Mutating a nanobody against a HicB-like antitoxin domain

The surface this nanobody covers is mostly helical, with exposed hydrophobic side chains bordered by acidic ones and a stretch of beta strand to one side. It belongs to a HicB-like antitoxin domain-containing protein from the Patescibacteria group. All structures and binding effects described here come from computation, and none was measured in a laboratory.

Target sequence: MVISKPSQIKLSVSITKQGKRYVAYSPALDFVTSGRSETEARKRFAEGVLLFLEGLEEMGTTEEVLKSLGWERERKQWQPPKIVSHSSMSLRIPVAV

Starting nanobody: QVQLVETGGGLVQAGGSLRLSCAASGSIDSINQIGWFRQAPGKEREFVATIFLRKGGTYYADSVKGRFTISRDNGKNMVYLQMHSLKPEDTAIYYCAALVFYLRGGRPPHSYWGQGTQVTVSS

In silico complex, binder last:
């Protein structure tokens, strides 16, 4: 991503604990990092997203990858997909007989 | 350092098929994605397809969707571009490129490029 002006984007991040690791996931980028604490996972997520986007620019794949993930270009800046809602659901899961 | 060698180019009749191979060597464990690009004479290089080696996601230019398939072998050092329903407009030098990407600091992402292989589609 070539940036001619400073810009900020907001990305949803989901952090789950998986064993000893805290796993940070970006739905907008289908991107995962982890750390040994929530704080480390958040830090690695921020660093990893920037490196991921920088890698797309270096490779020349930004447009095709981001479009396929639902991003849109507005005023020469890529914007993540709009979040319509964020919630959780209680579901009954079948149990073995 | 990563080295890439393309093979499989050649002359093919319109409507035909061709399979390109990209062999990666060197520091291949750090490769994040391998993609195919093409350049016809007098035109800018354009993206064709890419595959993310860690997650396995694949992405295609609109002009090749449904006709081209990118894939890799289990060893992660061979990437293929299967091309079907070839058109004269697909005539170009095809390059594979690898993106090296380090999550744990130090260096910015860097791309390595092969020498290219010619694909010529006759009408």
């Amino acid at each position: 991503m070539v940036i001619s002006k400073p810009s900020q984007i907001k990305l949803s991040v989901s952090i789950t604990k998986q064993g000893k690791r805290y796993v940070a996931y970006s739905p907008a980028l289908d991107f995962v990092t982890s750390g040994r604490s929530e704080t480390e996972a958040r830090k690695r997520f921020a660093e990893g997203v920037l490196l991921f986007l920088e890698g797309l620019e270096e490779m020349g794949t930004t447009e095709e990858v981001l479009k396929s993930l639902g991003w849109e270009r507005e005023r020469k800046q890529w914007q993540p997909p709009k979040i319509v809602s964020h919630s959780s659901m209680s579901l009954r899961i079948p149990v073995a007989v | 350092q990563v080295q890439l060698v393309e093979t499989g180019g050649g002359l093919v009749q319109a409507g035909g098929s061709l399979r390109l191979s990209c062999a990666a060597s060197g520091s291949i464990d750090s490769i994040n994605q391998i993609g195919w690009f093409r350049q016809a004479p007098g035109k800018e290089r354009e993206f064709v397809a890419t595959i993310f080696l860690r997650k396995g996601g694949t992405y295609y230019a609109d002009s090749v969707k449904g006709r081209f398939t990118i894939s890799r072998d289990n060893g992660k050092n061979m990437v293929y571009l299967q091309m079907h329903s070839l058109k004269p407009e697909d005539t170009a030098i095809y390059y594979c490129a690898a993106l090296v990407f380090y999550l744990r600091g130090g260096r910015p992402p860097h791309s390595y490029w092969g020498q290219g292989t010619q694909v010529t589609v006759s009408s």

Residues are numbered sequentially along each chain, without an antibody numbering scheme. In the starting model, CDR3 lies along the target helix carrying Leu51, Glu54 and Glu58. CDR2 reaches from target Asp30 on the strand to Val65 on a second helix, while CDR1 and the framework meet target Met59. Each step mutates the incumbent, the best nanobody so far, and is judged against it.

Step 1 combines p.Gln33Val in CDR1 with p.Lys55Arg in CDR2, and predicted affinity falls sharply. Binder Gln33 rests against target Met59, while Lys55 forms a salt bridge with target Asp30 and a hydrogen bond to its backbone. The variant cannot be placed reliably on the target. Valine is shorter and nonpolar, whereas arginine keeps the charge, but this step cannot separate their effects.

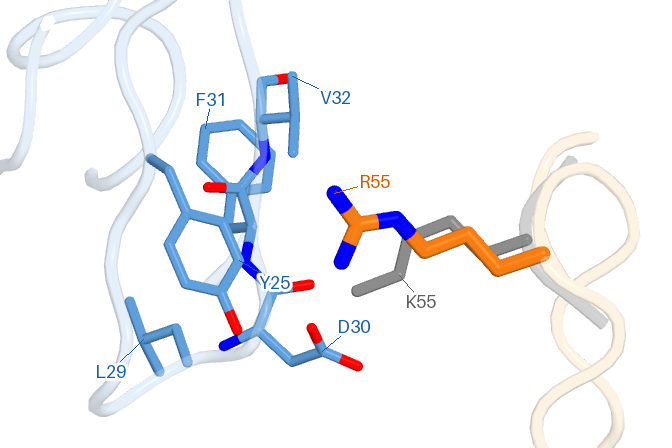
The p.Lys55Arg variant is laid onto the earlier pose near target Tyr25, Asp30 and Val32, with the old side chain gray, the new one orange and target residues blue. In every panel, a dashed line is a polar contact in that particular model; the text goes by what most predictions agree on, which may be fewer bonds.

Step 2, p.Ser111Pro in CDR3, is predicted to be strongly deleterious. Binder Ser111 hydrogen-bonds to target Glu58 through both its backbone and its side chain. Proline has neither an amide hydrogen nor a hydroxyl to donate, which may explain why the model finds no convincing binding mode.

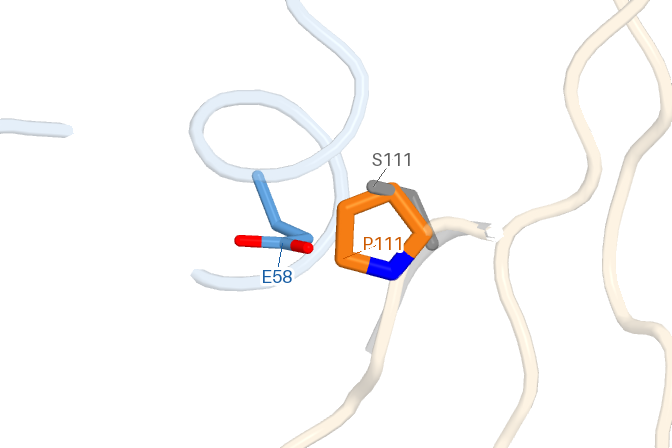
The p.Ser111Pro variant is laid onto the earlier pose beside target Glu58.

Step 3, p.Leu99Gly in CDR3, is predicted to be neutral. Binder Leu99 lies against target Gly55, Glu58 and Met59, and glycine keeps no consistent contact. The nanobody shifts, and its Arg104 no longer sits close to the like-charged target Arg44. Relief of that repulsion may offset the lost packing. The incumbent keeps its leucine.

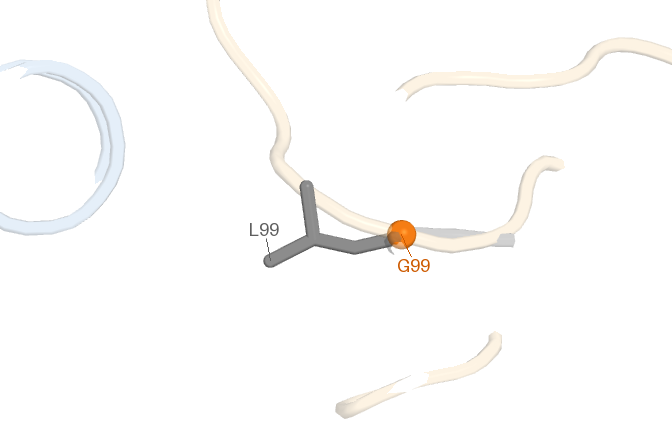
For p.Leu99Gly, the old binder is laid onto the new pose, with no target residue near enough to draw.

In step 4, p.Tyr59Ser in CDR2 brings a large predicted loss. The binder's tyrosine covers target Val65 and Ser68, and with serine the complex is no longer modelled with confidence. Such a short side chain probably leaves this patch of helix uncovered.

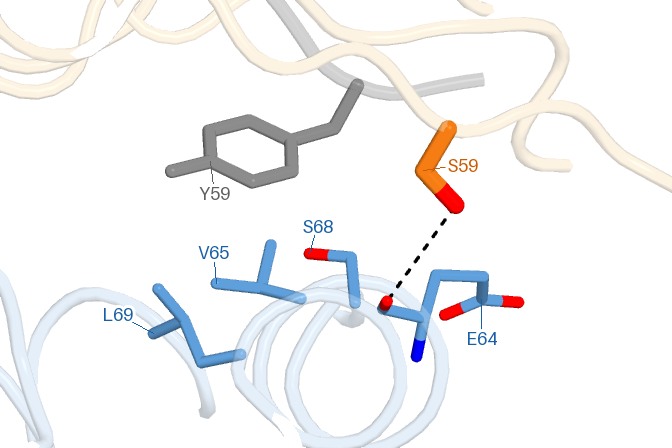
The p.Tyr59Ser site is shown with target Glu64, Val65, Ser68 and Leu69.

Step 5 introduces p.Pro109Thr in CDR3, and predicted affinity is much lower. Binder Pro109 nestles against target Leu51, Glu54 and Gly55, whereas the threonine variant has no dependable placement. A glycine leaves a shallow hollow on a helix, and proline plausibly fills it while also stiffening the binder's loop.

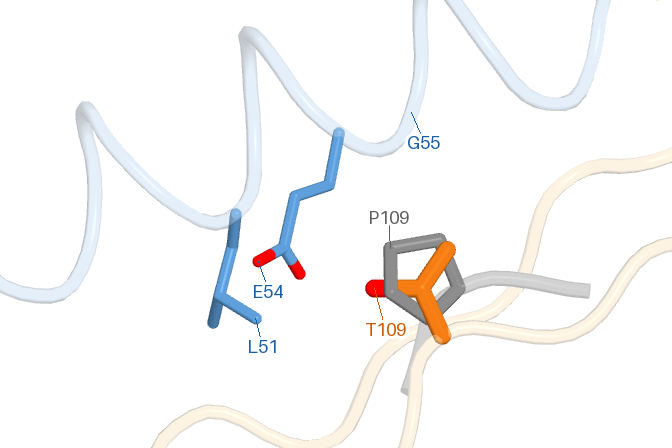
The p.Pro109Thr site is shown with target Leu51, Glu54 and Gly55.

Step 6, p.Ile34Leu in CDR1, leaves predicted affinity essentially unchanged. Binder Ile34 only grazes target Met59, and leucine makes no lasting contact. Little seems to be at stake in exchanging these isomers, and isoleucine stays.

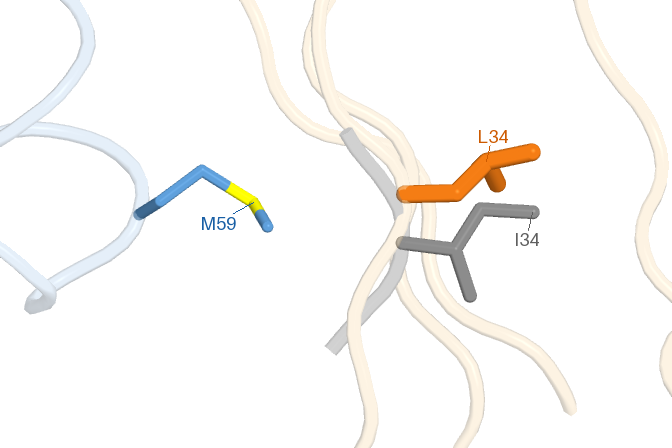
The p.Ile34Leu site is shown with target Met59.

Step 7, p.Ser111Asp, is expected to hurt badly. Aspartate replaces the hydroxyl that bonds to target Glu58 with a carboxylate likely to repel it, and no trustworthy complex emerges. Together with the proline result, this suggests that Glu58 needs a hydrogen-bond donor opposite it.

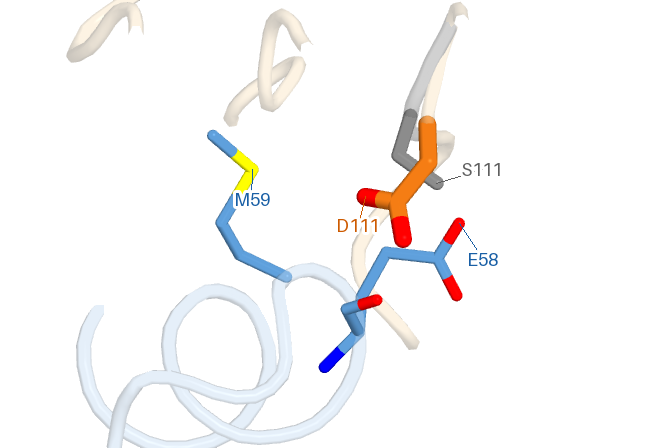
The p.Ser111Asp variant is laid onto the earlier pose near target Glu58 and Met59.

With p.Tyr59Glu in step 8, predicted affinity drops steeply. The ring that covers target Val65 and Ser68 is gone, and the binding mode again becomes uncertain. Glutamate is longer than serine but offers no broad nonpolar face, and its charge may be unwelcome near target Glu64.

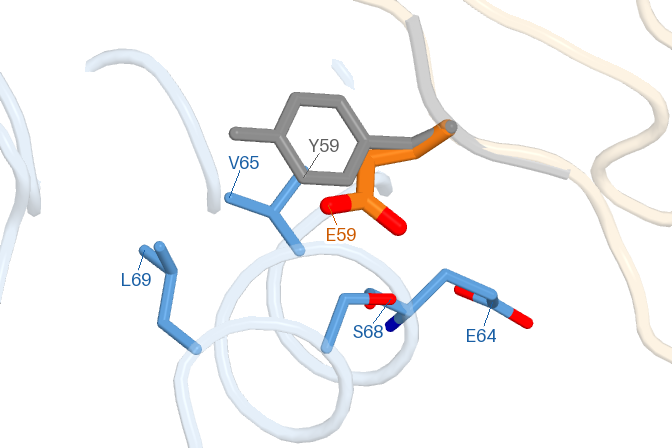
The p.Tyr59Glu variant is laid onto the earlier pose near target Glu64, Val65, Ser68 and Leu69.

Step 9, p.Phe52Met in CDR2, is predicted to be beneficial. The binder's phenylalanine contacts target Phe52, Leu56 and Val65. Methionine keeps target Phe52 and Val65 but gives up Leu56, and binder Lys55 now reaches target Val32. A flexible hydrophobic chain may let CDR2 settle more comfortably than a rigid ring does. This variant becomes the incumbent.

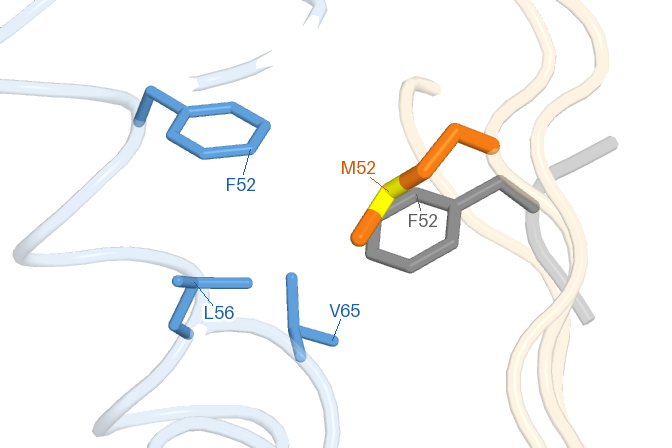
The p.Phe52Met site is shown with target Phe52, Leu56 and Val65.

Step 10 tests p.Lys55Arg alone, and predicted affinity rises. In the current model, binder Lys55 lies against target Tyr25, Asp30 and Val32 without its earlier salt bridge. Arginine keeps those neighbors, adds target Phe31 and pairs with Asp30, while binder Leu103 gains contact with target Thr33. The flat, charged guanidinium group seems well suited to a strand surface that is both aromatic and acidic. The mutation is carried forward. It also casts suspicion on p.Gln33Val in step 1, although the background has since changed.

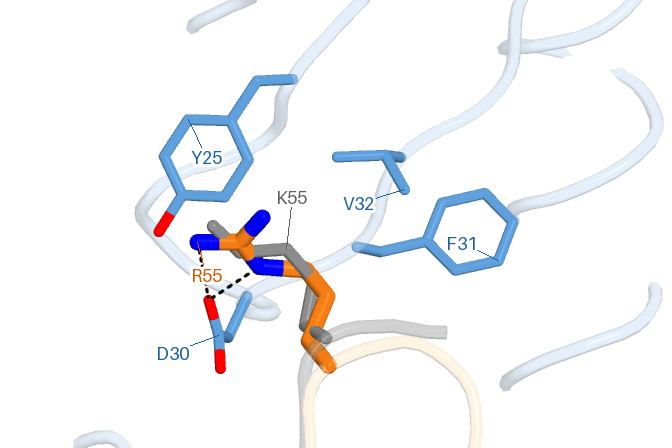
The p.Lys55Arg site is shown with target Tyr25, Asp30, Phe31 and Val32.

Step 11, p.Arg54Phe in CDR2, gives no clear predicted gain or loss. Binder Arg54 hydrogen-bonds to the backbone of target Val32, which phenylalanine merely brushes, and binder Leu103 loses target Thr33. That hydrogen bond appears dispensable, but the ring offers no advantage and arginine is retained.

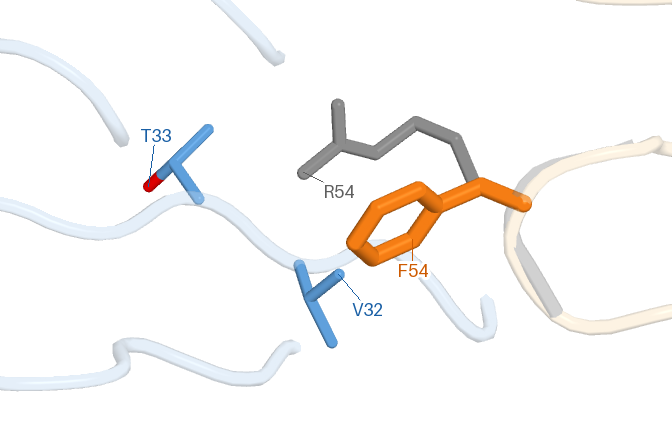
The p.Arg54Phe site is shown with target Val32 and Thr33.

Step 12, p.Pro109Arg, produces a large predicted loss. Arginine forms salt bridges with target Glu54 and Glu58 but abandons proline's contacts with Leu51 and Gly55. Binder Pro108 picks up target Leu51, and binder Leu103 leaves target Thr33. As with threonine, the likely cost is proline's close fit and rigidity, which exposed salt bridges do not repay.

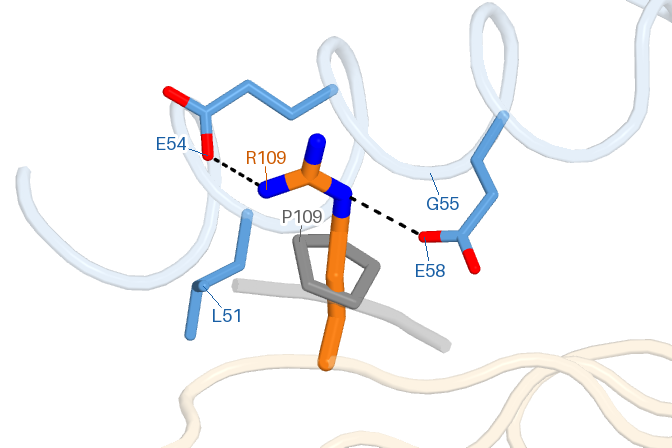
The p.Pro109Arg site is shown with target Leu51, Glu54, Gly55 and Glu58.

In step 13, p.Arg55Tyr makes predicted affinity much lower. Tyrosine still meets target Phe31 and Val32 but loses Tyr25 and Asp30, including the salt bridge. In CDR3, binder Phe101 parts from target Phe52 and binder Leu103 from target Thr33. A bulky, uncharged ring apparently both forfeits the ion pair and disturbs the wider interface.

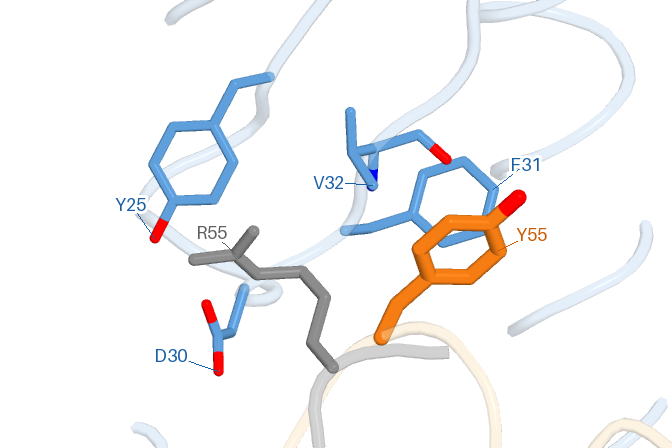
The p.Arg55Tyr site is shown with target Tyr25, Asp30, Phe31 and Val32.

Step 14, p.Tyr59Phe, is predicted to be deleterious, though less severely than the earlier mutations here. Both rings contact target Val65, Ser68 and now Leu69, but binder Leu103 again loses target Thr33. The ring probably supplies much of this position's value. The local contacts do not explain why the hydroxyl also matters.

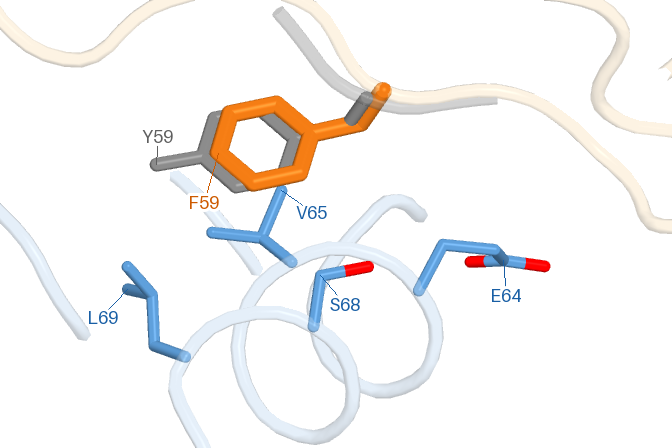
The p.Tyr59Phe site is shown with target Glu64, Val65, Ser68 and Leu69.

Step 15 makes p.Leu103Phe in CDR3, and predicted affinity falls a long way. Leucine touches target Thr33, whereas phenylalanine finds no stable partner, and binder Arg55 slips from target Tyr25. The larger ring may not fit where leucine does. Losing Thr33 is unlikely to be the whole reason, since that also happens in the neutral step 11.

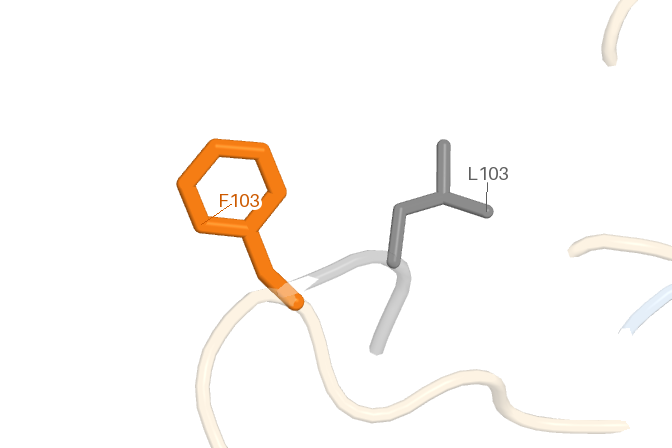
For p.Leu103Phe, the old binder is laid onto the new pose, with no target residue close enough to show.

Step 16, p.Arg55Gly, is expected to hurt. Arginine's salt bridge and its spread across target Tyr25, Phe31 and Val32 give way to a faint contact with Asp30. The predicted loss is smaller than with tyrosine, suggesting that an empty site is easier to tolerate than an ill-fitting ring.

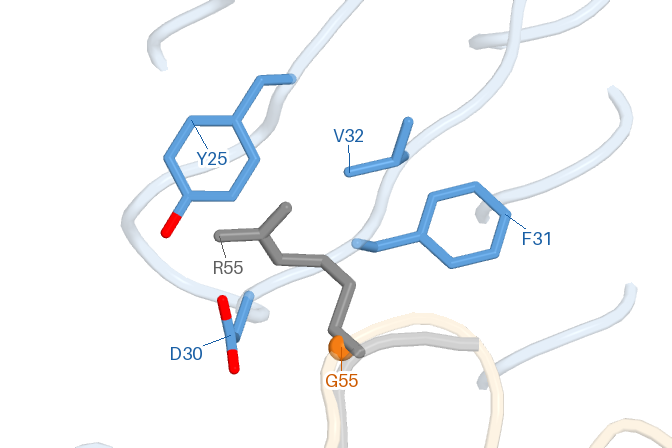
The p.Arg55Gly site is shown with target Tyr25, Asp30, Phe31 and Val32.

Step 17, p.Gln33Arg, is predicted to be highly deleterious. In the incumbent, binder Gln33 rests against target Met59 and also hydrogen-bonds to target Thr61. With arginine, the model cannot settle on a credible complex. A long, charged side chain is probably hard to accommodate in this largely nonpolar site. Valine, if it caused the loss in step 1, may instead lack glutamine's reach and polar tip.

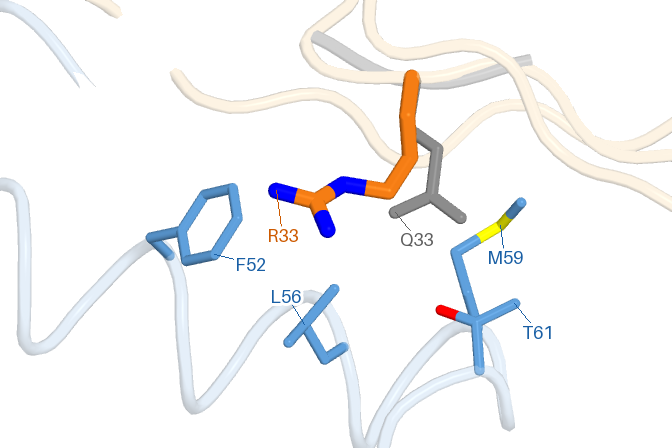
The p.Gln33Arg variant is laid onto the earlier pose near target Phe52, Leu56, Met59 and Thr61.

Step 18, p.Ile34Met, yields a predicted gain. Isoleucine and methionine both make only marginal contact with target Met59, so the contacts do not account for it. Methionine may support CDR1 differently from within the nanobody, in a way that leucine does not. The variant takes over as the incumbent.

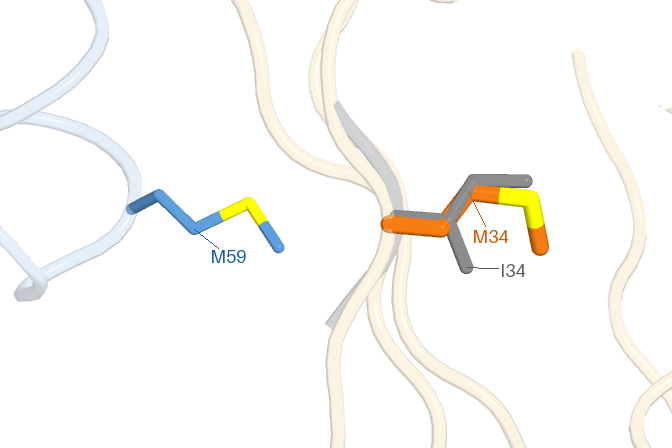
The p.Ile34Met site is shown with target Met59.

Step 19 pairs p.Tyr102Val with p.Arg104Asp in CDR3, and predicted affinity is higher. Binder residue 102 only skims target Leu51, before and after. Binder Arg104 forms a salt bridge with target Glu40 but sits near the like-charged Arg44. Aspartate instead pairs with Arg44 and makes a backbone hydrogen bond to target Glu47, despite lying near that residue's negative charge. Binder Leu103 now also lies against target Arg44 and Glu47. Turning repulsion into attraction is a plausible explanation, but neither mutation is tested alone. Both are kept.

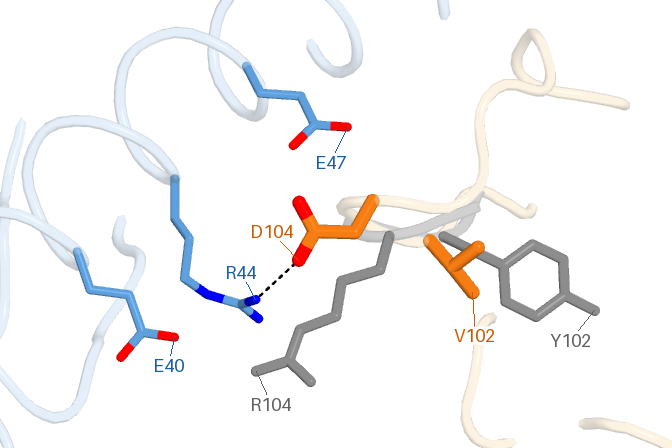
The p.Tyr102Val and p.Arg104Asp sites are shown with target Glu40, Arg44 and Glu47.

This variant is the best design overall. It carries p.Ile34Met, p.Phe52Met, p.Lys55Arg, p.Tyr102Val and p.Arg104Asp, its interface is modelled with confidence, and its predicted affinity is far higher than that of the starting nanobody.

Final nanobody: QVQLVETGGGLVQAGGSLRLSCAASGSIDSINQMGWFRQAPGKEREFVATIMLRRGGTYYADSVKGRFTISRDNGKNMVYLQMHSLKPEDTAIYYCAALVFVLDGGRPPHSYWGQGTQVTVSS

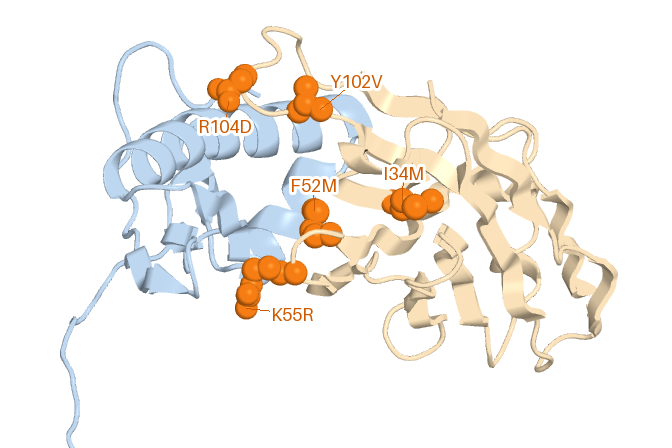
The whole final complex is shown with the target pale blue, the binder pale orange and the side chains that differ from the start as orange spheres.

Against this target, the predictions favor close-fitting nonpolar side chains on the helices: binder Pro109 against target Leu51 and Gly55, Met52 against target Phe52 and Val65, and Tyr59 across target Val65, Ser68 and Leu69. Binder Phe101 and the framework's Phe37 and Phe47 add to this packing, though they are untested. Among polar side chains, the predictions favor binder Gln33 beside target Met59 and Thr61, the hydrogen-bond donor Ser111 at target Glu58, and Arg55 at target Asp30. They also favor leucine at binder position 103, methionine at 34, and Asp104 facing target Arg44 when accompanied by Val102. Positions 54 and 99 appear more forgiving.

The changes they disfavor in the binder are arginine at 33, shrinking or charging residue 59 or removing its hydroxyl, tyrosine or glycine at 55, a bulky ring at 103, and proline or an acid at 111. They also argue against trading away Pro109, even for new salt bridges.